The binder, an antibody Fv, covers a surface of a DUF2190 family protein made of strands and loops, where a hydrophobic patch is accompanied by several acidic side chains. All structures and changes in binding described here are computational predictions, not experimental observations.

Target sequence: MIRTGNEKLDSRTLLLPVASGESITEATMVAIGADGYAVPATAAAGLIVAGVAMEPADNSGGEAGDMQVLVRRGAFVFDNSATVANAVKKTDILKTCYIEDSVTVSMSSTGSSPAGTVLAVDDDGVTVEFNQPTMPATNN

Starting binder, numbered sequentially along each chain: VH: QVQLVQSGAEVKKPGASVKVSCKASGYTFTDYSMHWVRQAPGQGLEWMGRIKRKTDKTKYAPRLQDRVTMTRDTSTSTVYMELSSLRSEDTAVYYCARGTQFGIDYWGQGTTVTVSS VL: DVVMTQSPLSLPVTLGQPASISCKSSQSLDEDDGGNYINWFQQRPGQSPRRLIYWFSIRASGVPDRFSGSGSGTDFTLKISRVEAEDVGVYYCMQKYKGRPTFGQGTRLEIK

This is the structural model for those sequences.
């Protein structure tokens, strides 16, 4: 099967309005705040992680919703926390990890929000799935 | 706005070492990894290794693992690549390249290293 | 390691005509966990590489829409709908899905 740029309409892809004053860079984790607008993922309570930004969306000079960001769900590799106590370990596979910043996950829930389900941990980082864990997480 | 500015050309003798610098600007340095890629005259691109953005962990190409060291200085937003025990086949243009989760998005201007007796 | 094999290695093209460059991987990159991490770079004579395409088909900012990427599994393609003089150079595919990034050997595009 050959895929083209039009595949952004699949079930893993979301087009979300961006909060006022925010700038989202490609390949970073995107969350939804309490007002329903997309923001860069940060270590803050009350965020709902949407997925990874496929393209940049710069709303730094705009009002809420002036820009939209293309976000994809699925599984992606993020950096592991540099703080040893918070680092994701192989014994955490299938557990929930938490936002440390828009490119980093950790096991610390303190003051943060769930990022996703841990699928793998290795030298390249932490593979995180941004789907509901109602299905068996059998691979990546 | 993203800029990767590399140090100048070097001429070295076989057996010497070279250290190439790559100064980043126009973005938050600690949000991206850095790769090094080299290109011998008339040849393709050869991945040498990368240094991670937060942990300074490195991964090197097996062919070069014994001779290459990558480091960085976050206070100056600079990444370094050092290649030791130089030989003539190390003559190449050396590029730093900014890494993202999806690949490589920006390249430095390149640094020519010439190894000649 | 994933080996990326490009064809053709040399591609003479008449101005205004289409060009197509193939990149084949030694193993499938079409997995359910995130699509394909194929990048395409252009290296003009005497210059450093620049990114054209990422995520197998998304054009980087500032890249003309005459460039397009497609593919799945092991087979990926870069197309130029109408070649212009500024397109002369060497084109590389790269995968960054697992382990070490690997490049194709390059395709030299020339105007004939």
């Amino acid at each position: 099967m050959i895929r083209t740029g039009n595949e952004k309409l699949d079930s893993r892809t979301l087009l979300l309005p961006v909060a006022s004053g925010e700038s989202i860079t490609e390949a970073t984790m995107v969350a939804i705040g309490a007002d329903g607008y997309a923001v860069p993922a940060t270590a803050a309570a009350g965020l709902i992680v949407a997925g990874v930004a496929m393209e940049p969306a710069d709303n730094s000079g705009g009002e809420a919703g002036d820009m939209q960001v293309l976000v994809r769900r699925g599984a992606f590799v993020f950096d592991n926390s540099a703080t040893v106590a918070n680092a994701v370990k192989k014994t955490d596979i299938l557990k929930t990890c938490y936002i440390e910043d828009s490119v980093t996950v950790s096991m610390s829930s303190t003051g943060s929000s769930p990022a996703g389900t841990v699928l793998a941990v290795d030298d390249d980082g932490v593979t995180v799935e941004f789907n509901q864990p109602t299905m068996p997480a059998t691979n990546n | 706005q993203v800029q990767l500015v590399q140090s100048g050309a070097e001429v070295k003798k076989p057996g010497a070492s070279v250290k190439v610098s790559c100064k980043a600007s126009g973005y938050t340095f600690t949000d991206y990894s850095m790769h090094w890629v080299r290109q011998a005259p008339g040849q393709g691109l050869e991945w040498m290794g990368r240094i991670k953005r937060k942990t300074d962990k490195t991964k090197y190409a097996p062919r070069l693992q014994d001779r290459v060291t990558m480091t960085r200085d976050t206070s100056t937003s600079t990444v370094y690549m050092e290649l030791s025990s130089l030989r003539s086949e190390d003559t190449a243009v050396y590029y730093c390249a900014r890494g993202t989760q999806f690949g490589i998005d920006y390249w430095g201007q390149g640094t020519t290293v010439t190894v000649s007796s | 390691d994933v080996v990326m094999t490009q064809s053709p290695l040399s591609l003479p093209v008449t101005l205004g005509q289409p060009a197509s460059i193939s990149c084949k991987s030694s193993q499938s990159l079409d997995e359910d966990d995130g699509g394909n991490y194929i990048n395409w770079f252009q290296q003009r004579p005497g210059q450093s590489p620049r990114r054209l395409i990422y995520w197998f088909s998304i054009r980087a900012s500032g890249v003309p829409d005459r460039f397009s990427g497609s593919g799945s599994g092991t087979d990926f393609t870069l197309k130029i709908s109408r070649v212009e003089a500024e397109d002369v150079g060497v084109y590389y595919c790269m995968q960054k899905y697992k382990g070490r990034p690997t490049f194709g050997q390059g395709t030299r595009l020339e105007i004939k």

In the starting complex, basic residues of CDR-H2 pair with target D79, D101 and D124. CDR-H3, CDR-L2 and the adjoining light-chain framework cover target E26, A27, V52, M54 and F76. Each variant is compared with its parent, the best design up to that point.

With heavy-chain F102I in CDR-H3, the binder is predicted to hold the target less firmly. The phenylalanine lies against target A27, V52, M54 and F76, whereas isoleucine reaches only A27. Light-chain Y54 and W55 pick up contacts, but these apparently cannot replace a broad ring on the hydrophobic patch.

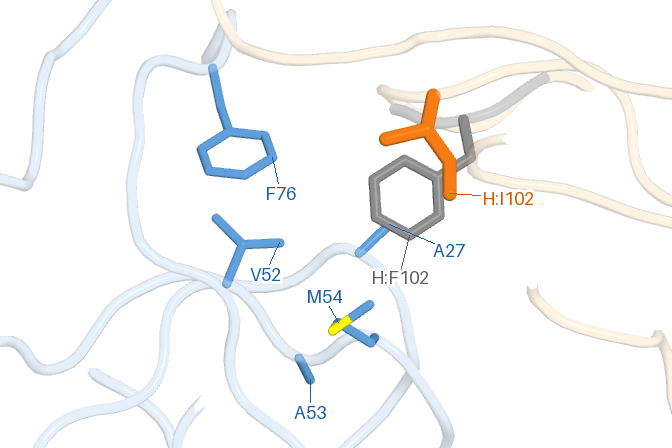
Heavy-chain F102I, with the old side chain in gray, the new one in orange, and target A27, V52, M54 and F76 in blue. Throughout, dashed lines are the polar contacts of just the one model drawn; the discussion ignores those that don't recur across predictions.

Introducing heavy-chain D31G with light-chain Y54W and F56K leaves predicted affinity about the same. At framework position 54, tryptophan gives up tyrosine's hydrogen bond to the target M54 backbone but rests against E26, A27 and M54, suggesting that another aromatic can serve. The other replaced residues only graze the target. The binder shifts position, and the parent is kept.

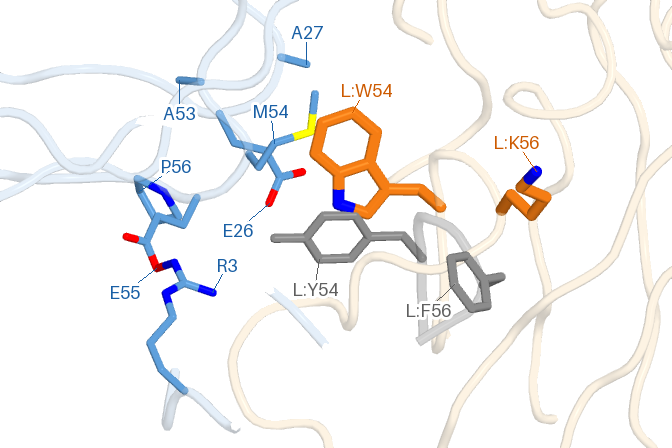
Light-chain Y54W and F56K near target R3, E26, A27 and M54.

Carrying heavy-chain F102Y, the binder forms a modelled interaction weaker than the parent's. The ring still meets target A27 and F76 but loses V52 and M54 as the pose shifts. The added hydroxyl is probably hard to accommodate on this nonpolar surface.

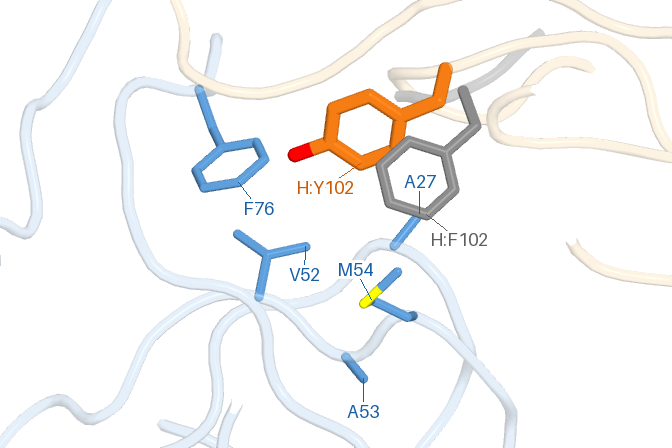
Heavy-chain F102Y beside target A27, V52, M54 and F76.

With heavy-chain S33Y, R53K and K54N, the binder is predicted to grip the target more firmly, and this variant becomes the parent. In CDR-H1, Y33 hydrogen-bonds to the target D124 backbone, which serine does not reach. In CDR-H2, K53 keeps the salt bridge to target D79 but lets go of V103 and T104. Its neighbour N54 trades a salt bridge with target D101 for packing against D79 and a hydrogen bond to the N80 backbone. The gain cannot be assigned to any one change.

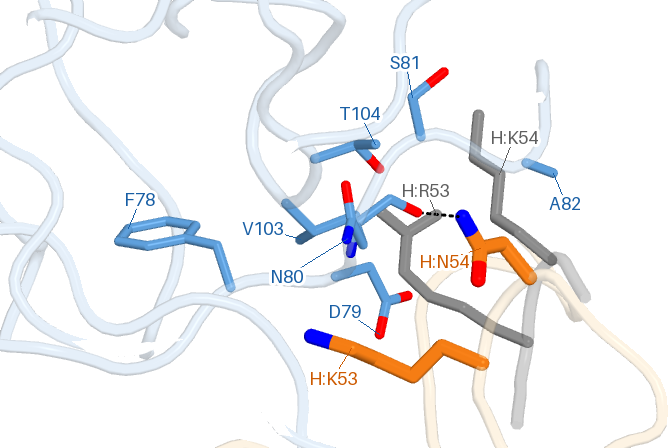
Heavy-chain R53K and K54N near target D79, N80, V103 and T104.

Introducing heavy-chain Y32I with light-chain G35A and W55Y sharply decreases predicted affinity. In CDR-L2, Y55 retains tryptophan's contacts with target M54, R72 and F76 and adds a hydrogen bond to R72, while the other new residues make no lasting contact. The binder shifts, and heavy-chain Y33 and R50 lose their bonds to target D124. That may contribute, but the local contacts do not explain so large a drop.

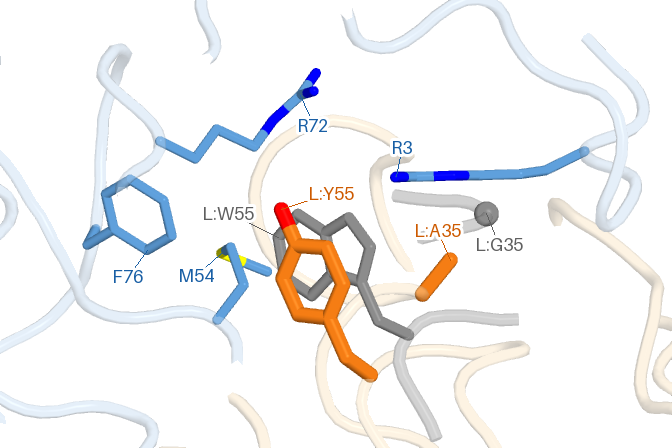
Light-chain W55Y and G35A with target R3, M54, R72 and F76.

With light-chain Y54L alone, the computed interaction is far weaker than the parent's. Tyrosine lies against target E26 and hydrogen-bonds to the M54 backbone, whereas leucine only brushes them, and light-chain I58 also loses target E55. Hydrophobicity alone seems insufficient at this framework position.

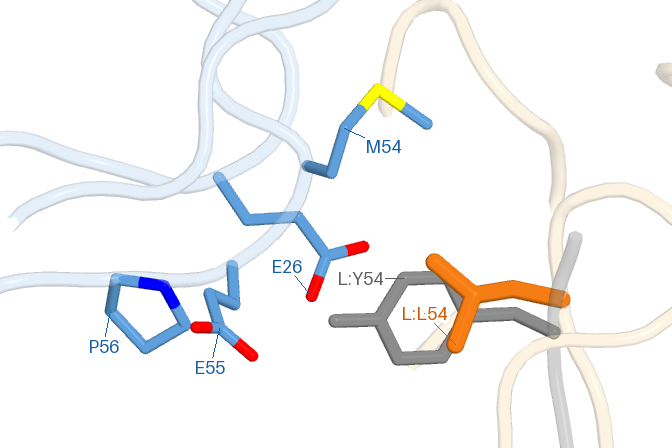
Light-chain Y54L beside target E26, M54 and E55.

With heavy-chain T100N and Q101I and light-chain F56A, the binder is expected to hold the target about as firmly as the parent, which is retained. In CDR-H3, N100 adds a hydrogen bond to target E26. I101 packs against target A27 and F78, replacing glutamine's contact with F76 and its bonds to the A27 and V77 backbone. Light-chain A56 loses target R3, and gains and losses plausibly cancel in the shifted pose.

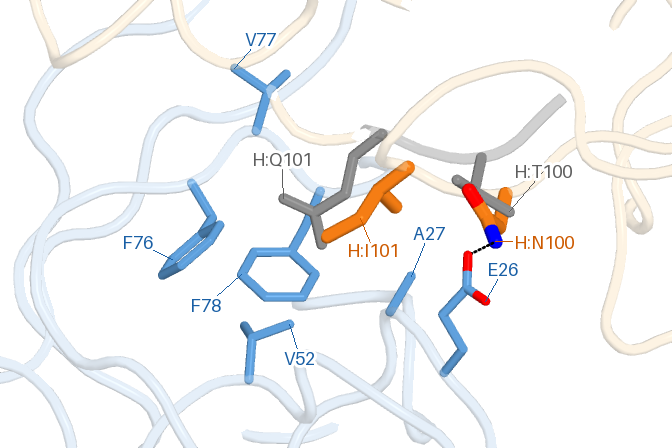
Heavy-chain Q101I and T100N near target E26, A27, F76, V77 and F78.

Introducing heavy-chain K59S and F102A with light-chain Y54E greatly lowers predicted affinity. Serine loses the salt bridge to target D124, alanine gives up nearly all of the ring's packing, and glutamate places a negative charge beside target E26. Each is a plausible liability, though their shares cannot be separated.

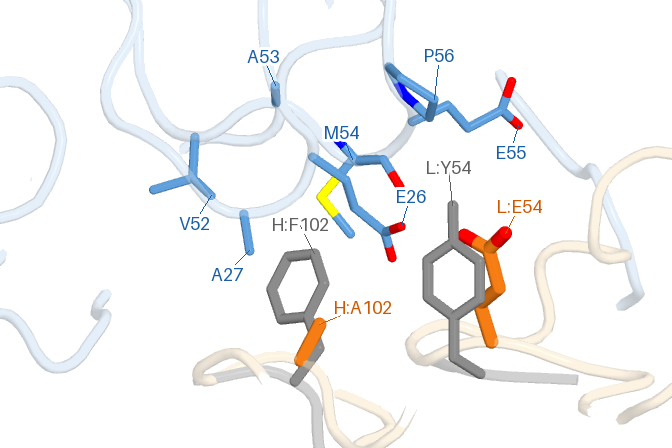
Heavy-chain F102A and light-chain Y54E with target E26, A27, V52 and M54.

Carrying light-chain D33E, Y54I and W55F, the binder forms a weaker modelled interaction than the parent. In CDR-L1, E33 loses aspartate's salt bridge to target R12. Isoleucine still touches target E26 but cannot hydrogen-bond to the M54 backbone, while phenylalanine keeps tryptophan's packing partners. The lost polar contacts and a shift in pose may account for the decline.

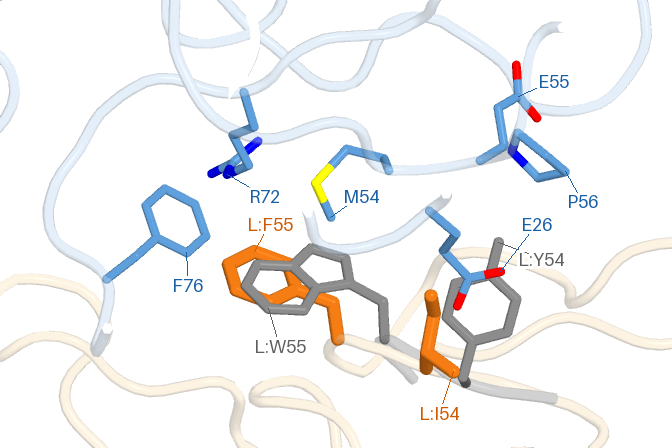
Light-chain W55F and Y54I near target E26, M54, R72 and F76.

With heavy-chain R50Q and F102T and light-chain I58V, the predicted hold is much looser. Glutamine drops the salt bridge to target D124, threonine scarcely reaches A27, and valine retreats from M54 and E55 as the binder moves. The result fits the earlier losses at heavy-chain 102, although all three changes remove contacts.

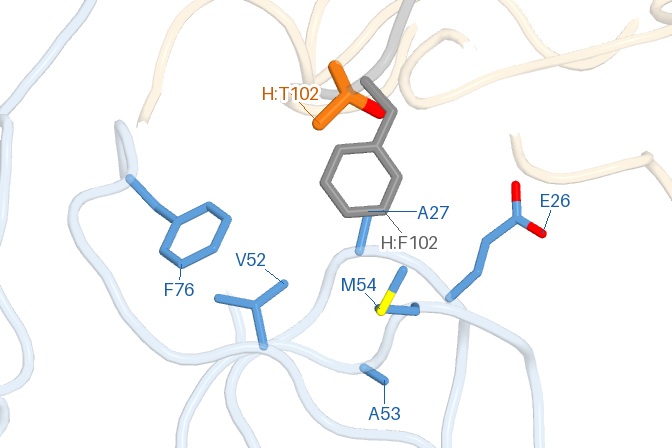
Heavy-chain F102T beside target A27, V52, M54 and F76.

Introducing heavy-chain R50M and N54K with light-chain D32Y leaves computed affinity essentially unchanged, so none is carried forward. Methionine forfeits the salt bridge to target D124, and lysine gives up asparagine's contacts with D79 and N80 while only grazing D101. The new CDR-L1 tyrosine may compensate by packing against target L119 and T127 and bonding to the L119 backbone.

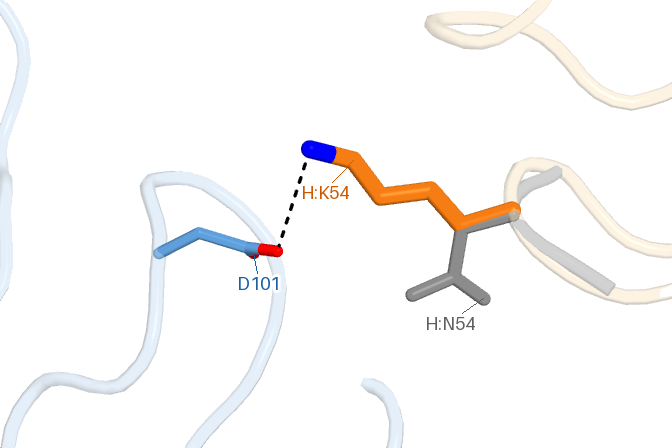
Heavy-chain N54K near target D101, with the old binder superimposed on the new pose.

Carrying light-chain D30K, Y54R and F56Y, the binder is predicted to interact far more weakly than the parent. Arginine keeps the hydrogen bond to the target M54 backbone and adds a salt bridge to E26. Light-chain Y56 loses target R3, and light-chain position 30 has no steady contact before or after. A few contacts lapse elsewhere, but the size of the drop is not readily explained; the missing ring at light-chain 54 is one possibility.

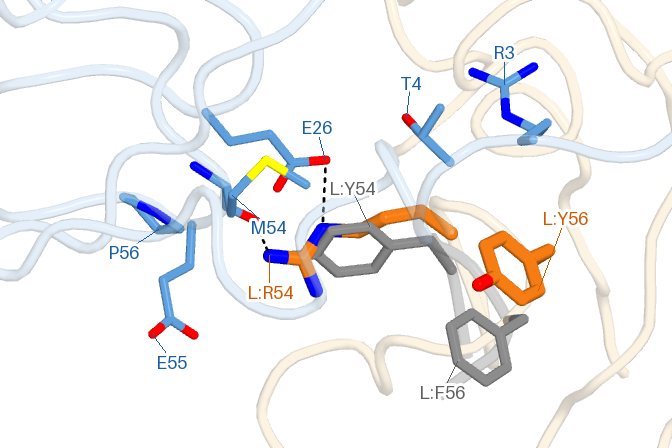
Light-chain Y54R and F56Y with target R3, E26, M54 and E55.

With heavy-chain D31K, Y33E and R50N, the modelled hold is about as firm as before, and the parent stands. In CDR-H1, K31 removes a negative charge near target D101 and hydrogen-bonds to S102. This may offset the loss of the bonds that heavy-chain Y33 and R50 make to target D124.

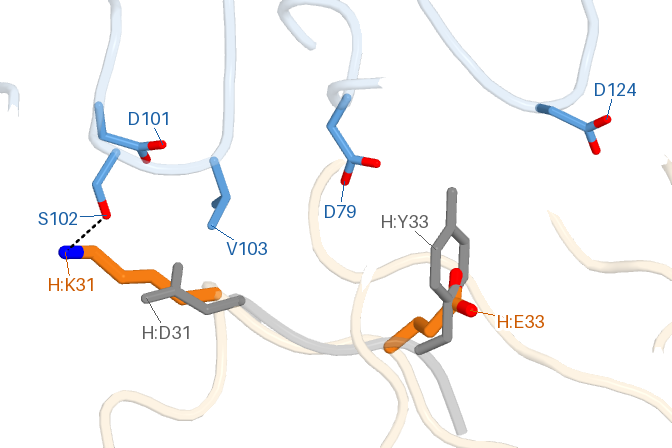
Heavy-chain D31K and Y33E near target D101, S102, V103 and D124.

Introducing heavy-chain Y33R with light-chain D32E and D33S decreases predicted affinity. Arginine gains salt bridges to target D79 and D124, but serine loses the one to R12, and heavy-chain T100 parts from target A27. Light-chain position 32 stays out of contact. Added charge pairs evidently need not bring a net gain, perhaps because removing water from them is costly.

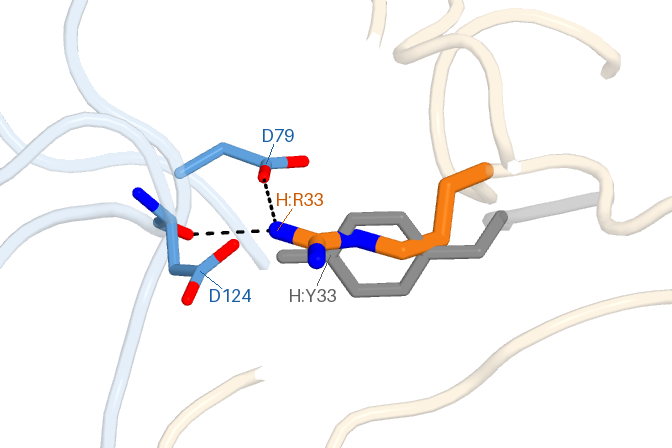
Heavy-chain Y33R with target D79 and D124.

Carrying heavy-chain N54K alone, the binder forms a stronger computed interaction and becomes the parent. Lysine, the starting residue here, replaces the bond to the target N80 backbone with a salt bridge to D101, lies against D79 and T104, and bonds to D79 through its own backbone. These contacts appear to outweigh the salt bridge lost between heavy-chain K53 and target D79. In the earlier variant containing N54K, the lysine hardly reaches D101, so its benefit probably depends on its surroundings.

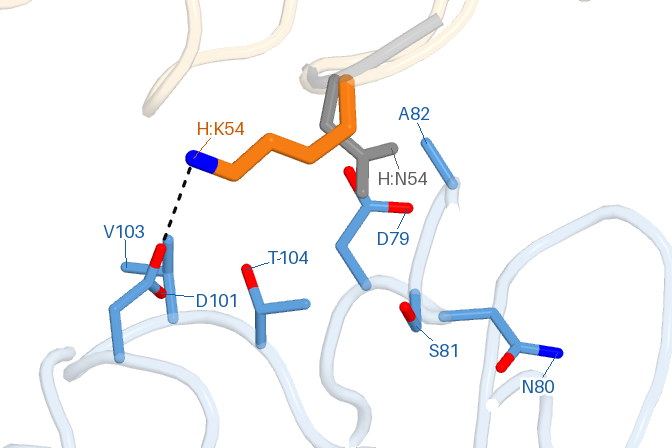
Heavy-chain N54K beside target D79, N80, D101 and T104.

With heavy-chain Q101M, the binder is predicted to hold the target about as firmly, and the change is not kept. Methionine extends the packing from target F76 to A27, V52 and F78 but loses glutamine's hydrogen bonds to the A27 and V77 backbone. Heavy-chain K54 also loses its backbone bond to target D79. The exchange of polar for nonpolar contact appears roughly even.

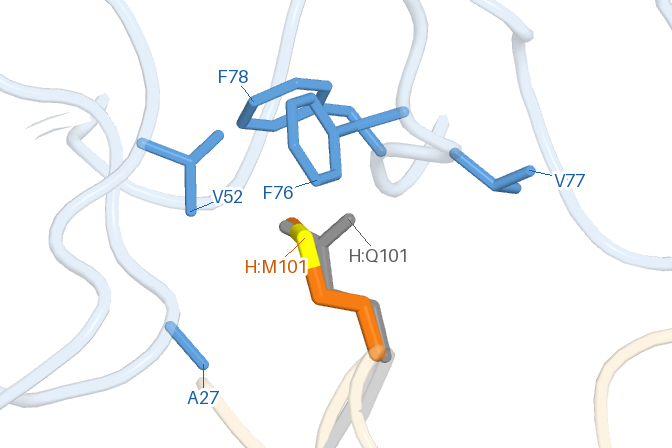
Heavy-chain Q101M among target A27, V52, F76, V77 and F78.

Introducing heavy-chain K53R, T100N and Q101M increases predicted affinity, and all three are kept. Arginine restores a salt bridge to target D79 and packing against V103, asparagine adds a hydrogen bond to E26 while still touching A27, and methionine lies against V52, F76 and F78. Heavy-chain Y33 switches from target D124 to D79, while heavy-chain K52 loses its salt bridge to D79. Since Q101M alone is neutral, the gain likely requires at least one of the other changes.

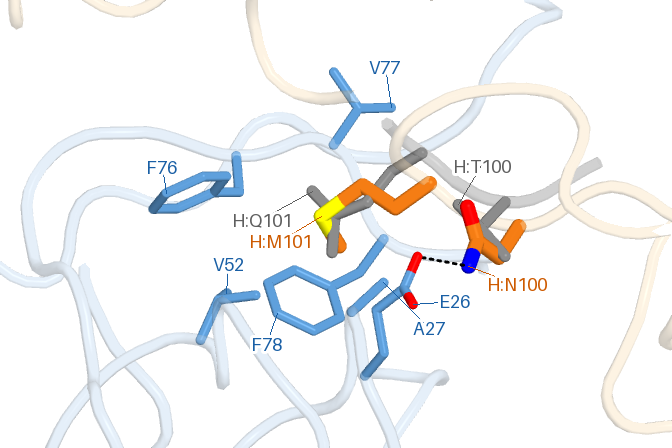
Heavy-chain Q101M and T100N near target E26, A27, V52, F76 and F78.

This last variant is the best of the series, with a confidently modelled interface and far stronger predicted binding than the starting design. It differs from the start by heavy-chain S33Y, T100N and Q101M, as heavy-chain 53 and 54 have returned to arginine and lysine.

Final binder: VH: QVQLVQSGAEVKKPGASVKVSCKASGYTFTDYYMHWVRQAPGQGLEWMGRIKRKTDKTKYAPRLQDRVTMTRDTSTSTVYMELSSLRSEDTAVYYCARGNMFGIDYWGQGTTVTVSS VL: DVVMTQSPLSLPVTLGQPASISCKSSQSLDEDDGGNYINWFQQRPGQSPRRLIYWFSIRASGVPDRFSGSGSGTDFTLKISRVEAEDVGVYYCMQKYKGRPTFGQGTRLEIK

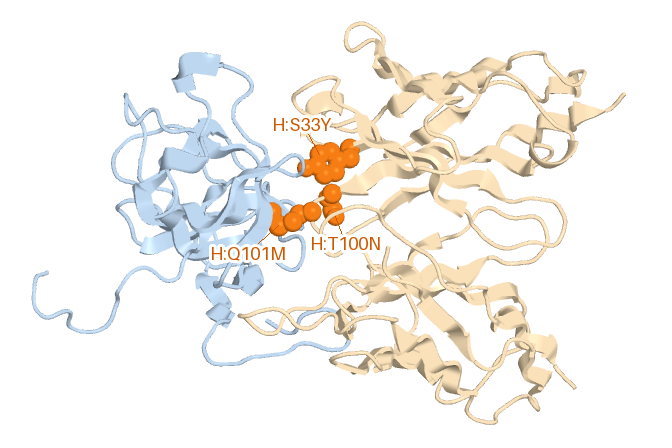
The whole final complex, with the target in pale blue, the binder in pale orange, and side chains that differ from the start as orange spheres.

Against this target, the predictions favor aromatic rings on and beside the hydrophobic patch. Heavy-chain 102 does best as phenylalanine, and light-chain 54 as tyrosine, with tryptophan tolerated in one combination. Light-chain W55, I58 and D33 are worth retaining, although they are altered only alongside other positions. Heavy-chain 101 accepts glutamine or methionine, and the best design pairs methionine with heavy-chain N100, which bonds to target E26.

At the acidic residues, the predictions favor long, basic side chains: heavy-chain K54 facing target D101 and, on evidence from combined changes, heavy-chain R53 facing D79 with heavy-chain Y33 alongside. The salt bridge from heavy-chain R50 to target D124 appears dispensable when other contacts are gained. The changes to avoid are a smaller side chain or an added hydroxyl at heavy-chain 102 and a nonaromatic residue at light-chain 54, probably even one that offers a new salt bridge.